The target was bacterial fructose-6-phosphate aldolase.

Target sequence: MVNVTLCFSAGQALLAAKAGAAFISPFVGRLDDICLDGLDLIADICTIYNNYEFKTEVLVASVRNPVHIIESAKMGADVATCPPNVIRQLYKHPLTDKGLAAFVEDWKNTGQSIL

Starting binder sequence: GNERTLEFPSEEAADDRFEDYGVLVFFEDDPKTGEISLGLAPMEFRPEVDENGNPILVAIADVSNLSPRQRERADELFQ

Folding the sequences together gives this model.
Amino acid sequence: MVNVTLCFSAGQALLAAKAGAAFISPFVGRLDDICLDGLDLIADICTIYNNYEFKTEVLVASVRNPVHIIESAKMGADVATCPPNVIRQLYKHPLTDKGLAAFVEDWKNTGQSIL
Amino acid sequence: GNERTLEFPSEEAADDRFEDYGVLVFFEDDPKTGEISLGLAPMEFRPEVDENGNPILVAIADVSNLSPRQRERADELFQ
Repeated sequence: MVNVTLCFSAGQALLAAKAGAAFISPFVGRLDDICLDGLDLIADICTIYNNYEFKTEVLVASVRNPVHIIESAKMGADVATCPPNVIRQLYKHPLTDKGLAAFVEDWKNTGQSIL
Repeated sequence: GNERTLEFPSEEAADDRFEDYGVLVFFEDDPKTGEISLGLAPMEFRPEVDENGNPILVAIADVSNLSPRQRERADELFQ
């Protein structure tokens, strides 16, 4: 079982999935840092994986803002690593999306500090 | 238990796996409705020393608020 990390291209994701990787970790923010749209990579990976029914899960890494989380969820990503400040941004301005609204409500009810 | 741990030989190795630590966010579809729900597992990284005295970094995820299915996915991630 292998987690393939530091993914910057759909080709890497395809080869990893065919090799039986458990997770692929595209680094969205690092692509944005060099003026590429990192979410295009997430969309491409999710589309390919859905089209061929690969079981490899998509772990979105290098998240910088709420849009990265929201769009990745819409595209069908499976997991994300998320800085605490991005979670707080989602908490302050909940979207109408039922999944995000439920998340914010659960967080408020736990009384936990996100750092 | 309510924690999952993974050891790394260096900060570079940990960053290669979990860059921008803080919280794991698990996306889960309700199979009946297709709605997305979120599971949160806060993470921390703790410097420790292995059995031979070498410095290591331990990632620790709190899975207490995850569903059983999300915990299974966390188990796979922490292998």

All structures and effects described here were predicted by a model, and binding was never measured.

The first design carried E19->W in a binder loop. The glutamate had touched target F27, formed a salt bridge with target R30, and hydrogen-bonded to target S62 and, through backbone, T81. The substitution was predicted to be neutral, so the starting sequence remained the best design so far. Tryptophan lay against target F27 and R30, and its broad surface may have made up for the lost polar bonds.

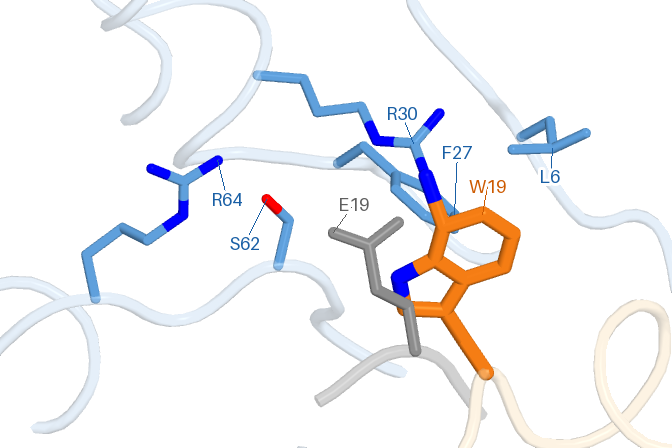
E19->W near target F27, R30 and S62, with the old side chain in gray, the new one in orange and target residues in blue. Throughout, dashed lines are the polar contacts of just the one model drawn; only those that persist from model to model count as bonds in the text.

V23->E changed the binder's second strand, where valine shared a backbone hydrogen bond with target C82 and touched target I87. Computed binding stayed about level. Glutamate kept both contacts, probably because pairing between backbones depends little on this side chain.

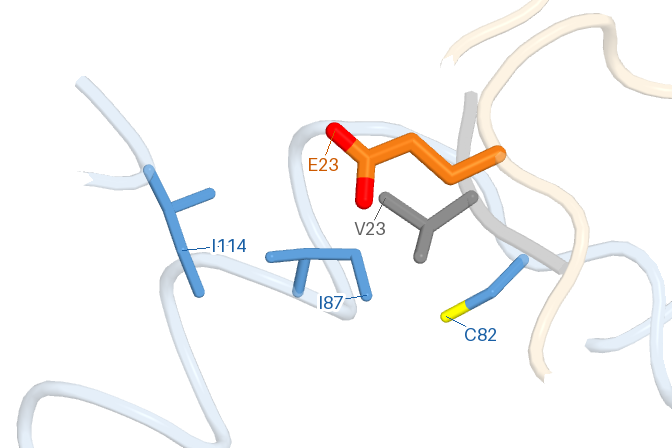
V23->E beside target C82, I87 and I114.

In the binder's first helix, D16->A replaced a residue that made a backbone hydrogen bond to target T5 and rested against target L6. The change was predicted to be tolerated. Alanine preserved both interactions, suggesting that the carboxylate was dispensable.

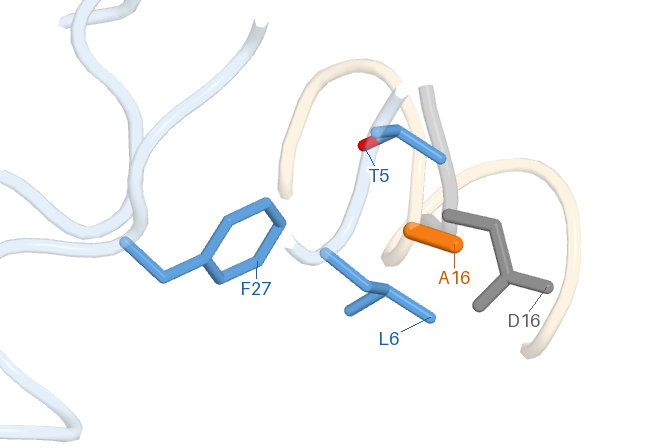
D16->A with target T5, L6 and F27.

F26->N removed a second-strand ring that leaned on target V79. The design was predicted to bind about as well as the start. Asparagine only grazed target D78 and V79, but binder R73 gained contact with target F23 and V79, which may have compensated.

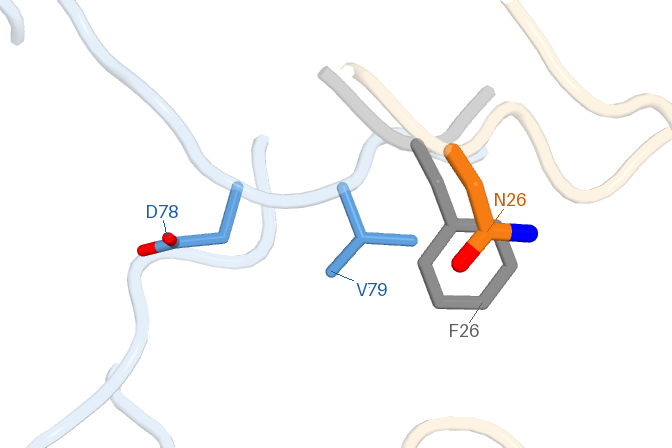
F26->N next to target D78 and V79.

E19->F again replaced the loop glutamate that engaged target F27, R30, S62 and T81. Computed binding hardly moved. Phenylalanine settled against target F27, R30, A61 and S62, apparently another even trade of polar bonds for aromatic packing.

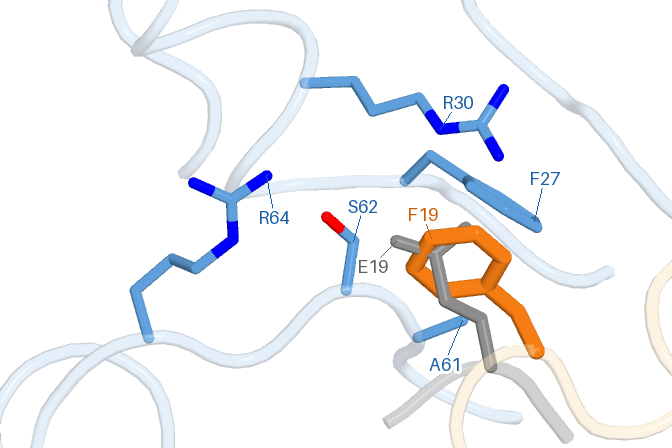
E19->F among target F27, R30, A61 and S62.

The next design combined D20->M with L24->W. In the binder loop, D20 had formed a salt bridge with target R64 and touched target P83, while L24, in the second strand, only brushed target V79, A80 and T81. The pair was predicted to weaken binding. The binder could not be placed reliably, so no new contacts could be read. The lost salt bridge or the added bulk might have been responsible, but neither substitution was tried alone.

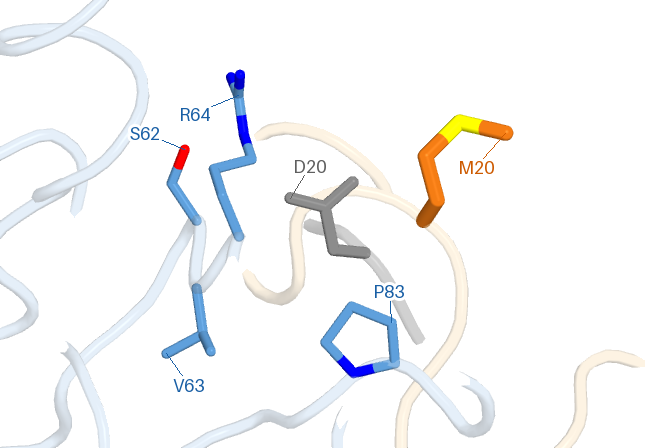
D20->M near target S62, R64 and P83, with the variant laid onto the earlier design's pose.

V25->R altered a second-strand residue whose backbone paired with that of target A80. Computed binding went down sharply, and the binder's position became uncertain. A long, charged side chain probably could not fit among the nearby nonpolar target residues without disturbing the strand pairing.

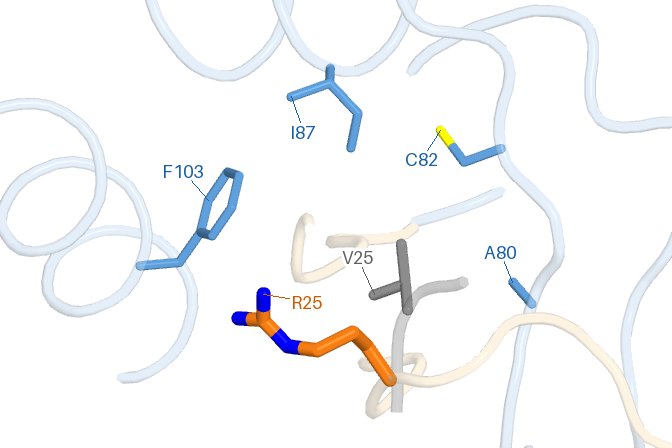
V25->R superimposed on the earlier design's pose, with target A80, C82, I87 and F103.

S37->M fell in the binder's third strand, where serine had no consistent contact with the target. It was predicted to be neutral. Methionine found no lasting partner either, so its extra nonpolar surface presumably went unused.

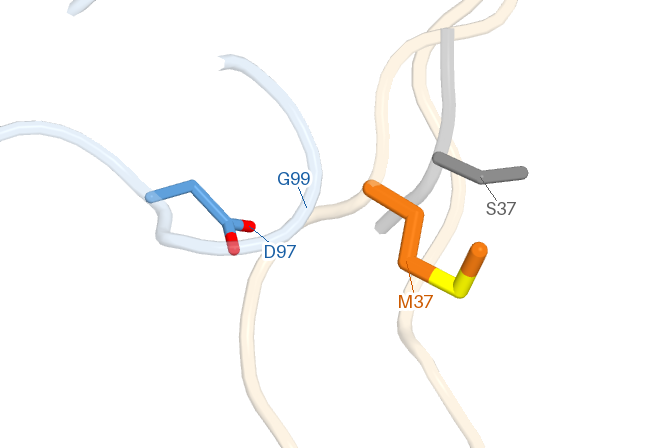
S37->M with target D97 and G99.

N65->D and R73->P came together. Binder N65, in a loop, had skimmed target Q112, while R73, in the second helix, had formed a salt bridge with target E57 and a hydrogen bond to the backbone of target D78. The combination was predicted to be tolerated. Aspartate made no steady contact, and proline only just reached target F23 and E57. New contacts elsewhere, including those of binder F18 and L24 with target T81, may have offset the losses.

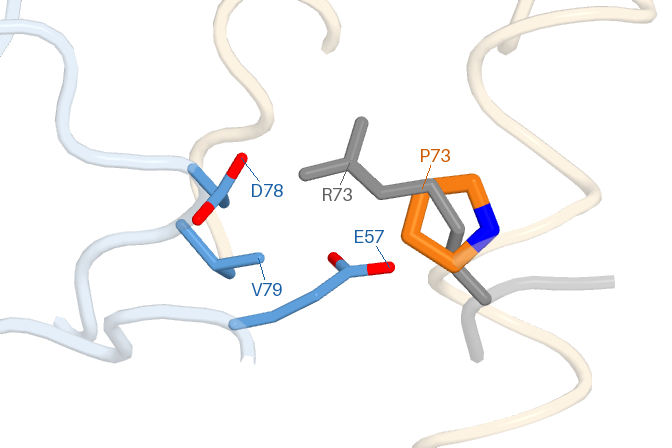
R73->P near target E57, D78 and V79.

Another design paired V23->E with R73->K, replacing the valine that met target C82 and I87 and the arginine that met target E57 and D78. Predicted binding was essentially unchanged. Glutamate held the backbone bond to target C82 but lost contact with I87. Lysine touched target E57 and formed a salt bridge with D78, as suits a positive charge beside an acidic patch.

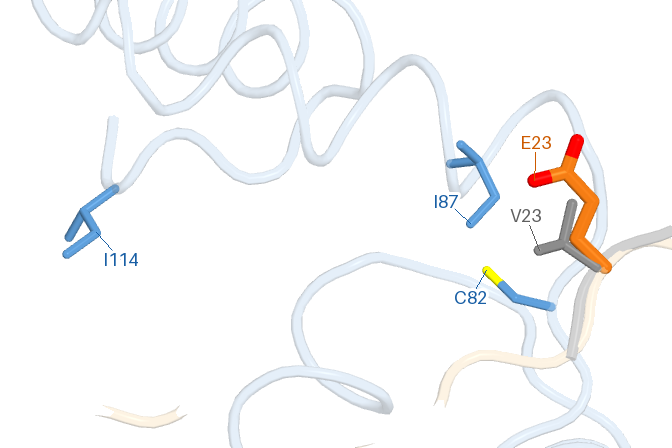
V23->E in the paired design, with target C82, I87 and I114.

V23->I slightly enlarged the same valine, beside target C82 and I87. Computed binding again held steady. Isoleucine reproduced the backbone bond and the nonpolar contact, and its extra carbon seemed to add little.

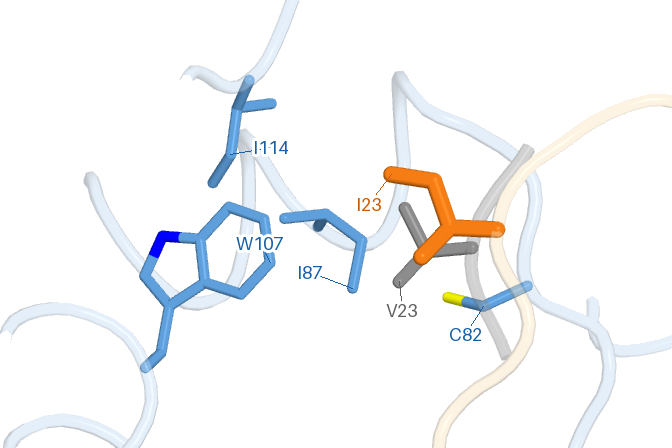
V23->I with target C82, I87, W107 and I114.

E19->G removed the loop side chain that had reached target F27, R30 and S62. This design was predicted to bind better and became the best design so far. Glycine made only faint contact, but binder R17 gained a backbone hydrogen bond to target T5, and binder F18 gained one to target T81 while also packing against it. Since neither aromatic replacement had helped, a small residue here may have let its neighbors settle closer to the target.

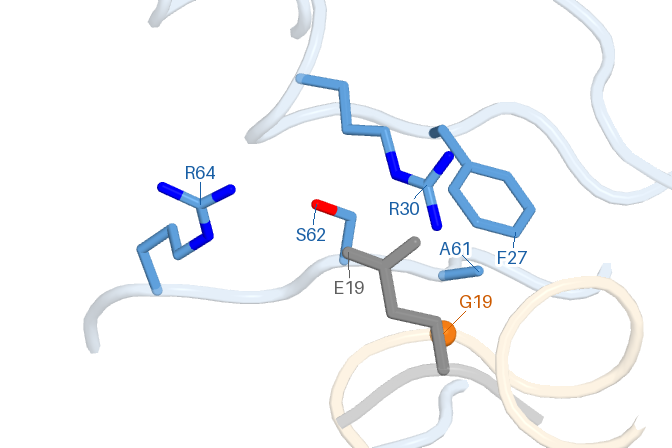
E19->G among target F27, R30, A61 and S62.

On that new background, G19->T replaced the glycine lying lightly against target F27, A61 and S62. The substitution was predicted to be neutral, and glycine was retained. Threonine touched target F27 and made its own backbone hydrogen bond to target T81, while those just gained by binder R17 and F18 disappeared. Modest size at position 19 therefore seemed to matter more than those particular bonds.

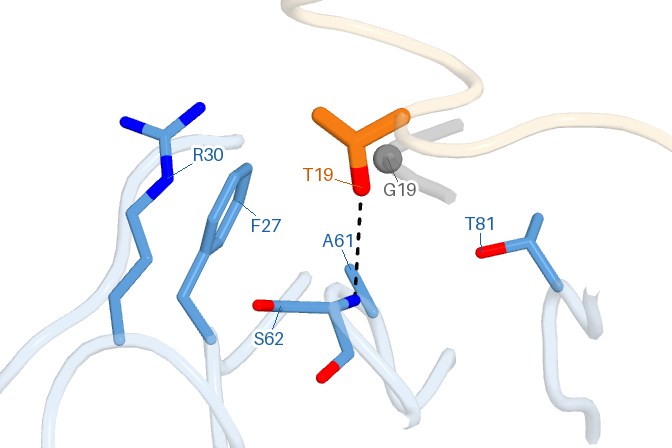
G19->T with target F27, S62 and T81.

G22->L added a side chain in the same binder loop, where glycine had made glancing contact with target C82 and P84. It was predicted to be deleterious. Leucine paired its backbone with target C82 and touched P84, and binder Y21 gained contacts too. However, binder R17 lost its bond to target T5, and binder D20 lost its hold on target R64 and P83. The loop had apparently rearranged at a cost greater than the gain.

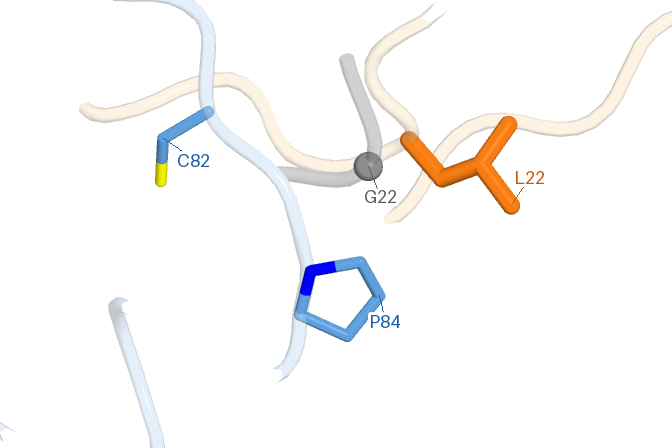
G22->L beside target C82 and P84.

D29->R reversed a charge in the binder's second strand, at a position without any stable target contact. Computed binding went up, and the substitution joined E19->G in the best design so far. Arginine had no stable partner either, while binder V23 regained target I87 and binder D20 lost target P83. These contacts did not clearly explain the gain.

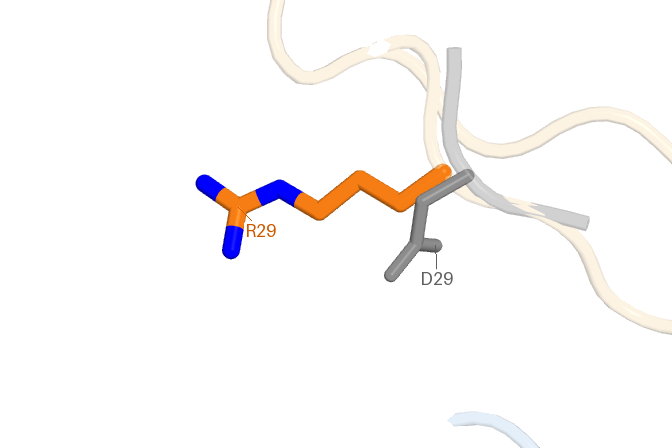
D29->R, with no target residue close enough to be drawn.

G22->L was then combined with V23->M. The glycine had lightly touched target C82, P83 and P84, and the valine had engaged target C82 and I87. The design was predicted to bind worse. Leucine met target P84, methionine kept the backbone bond but lay against target C82 instead of I87, and binder D15 lost a salt bridge with target R30. Leucine was the likelier cause, having lowered computed binding on its own.

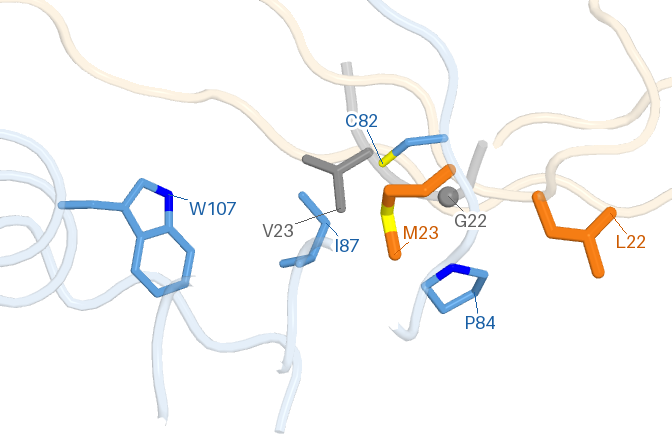
G22->L and V23->M with target C82, P84, I87 and W107.

D15->L and E76->R changed the binder's first and second helices, respectively. D15 had formed the salt bridge with target R30, and E76 had rested against target A22 and F23. Together they were predicted to strengthen binding greatly, and both were kept. Leucine only grazed target F27, whereas arginine formed a salt bridge with target E57. Binder D20, Y21 and L24 also gained contact with target P83, P84 and V79, respectively. Exchanging a negative charge for a positive one near target E57 plausibly helped, but neither substitution was tested separately.

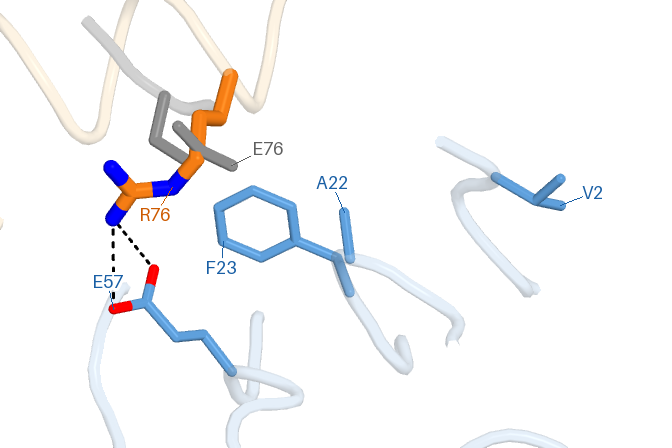
E76->R with target A22, F23 and E57.

That design was the best overall. It carried D15->L, E19->G, D29->R and E76->R, had a confidently modelled interface, and was predicted to bind far better than the start.

Final binder sequence: GNERTLEFPSEEAALDRFGDYGVLVFFERDPKTGEISLGLAPMEFRPEVDENGNPILVAIADVSNLSPRQRERADRLFQ

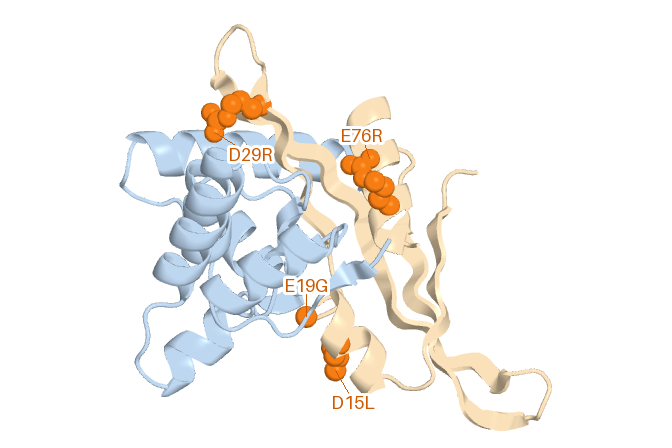
The whole final complex, with the target in pale blue, the binder in pale orange and the side chains that differ from the start as orange spheres.

The predictions favored a binder built around strand pairing, with the backbones of binder V23, V25 and F27 bonded to target C82, A80 and D78. Nonpolar side chains surrounded this pairing: binder F27 against target I69 and A73, binder V25, L38 and L40 against target W107, and binder L77 against target F23. Binder position 23 accepted isoleucine or glutamate, and position 26 did not need its ring.

Around that core, the predictions favored a small residue at binder position 19 and, for unclear reasons, arginine at 29. The best design also had leucine at 15 and faced the acidic patch of target E57 and D78 with arginines at 73 and 76, although R73 had been replaceable earlier. The changes to avoid were arginine at binder position 25 above all, leucine in place of the loop glycine at 22, and the combination of D20->M with L24->W.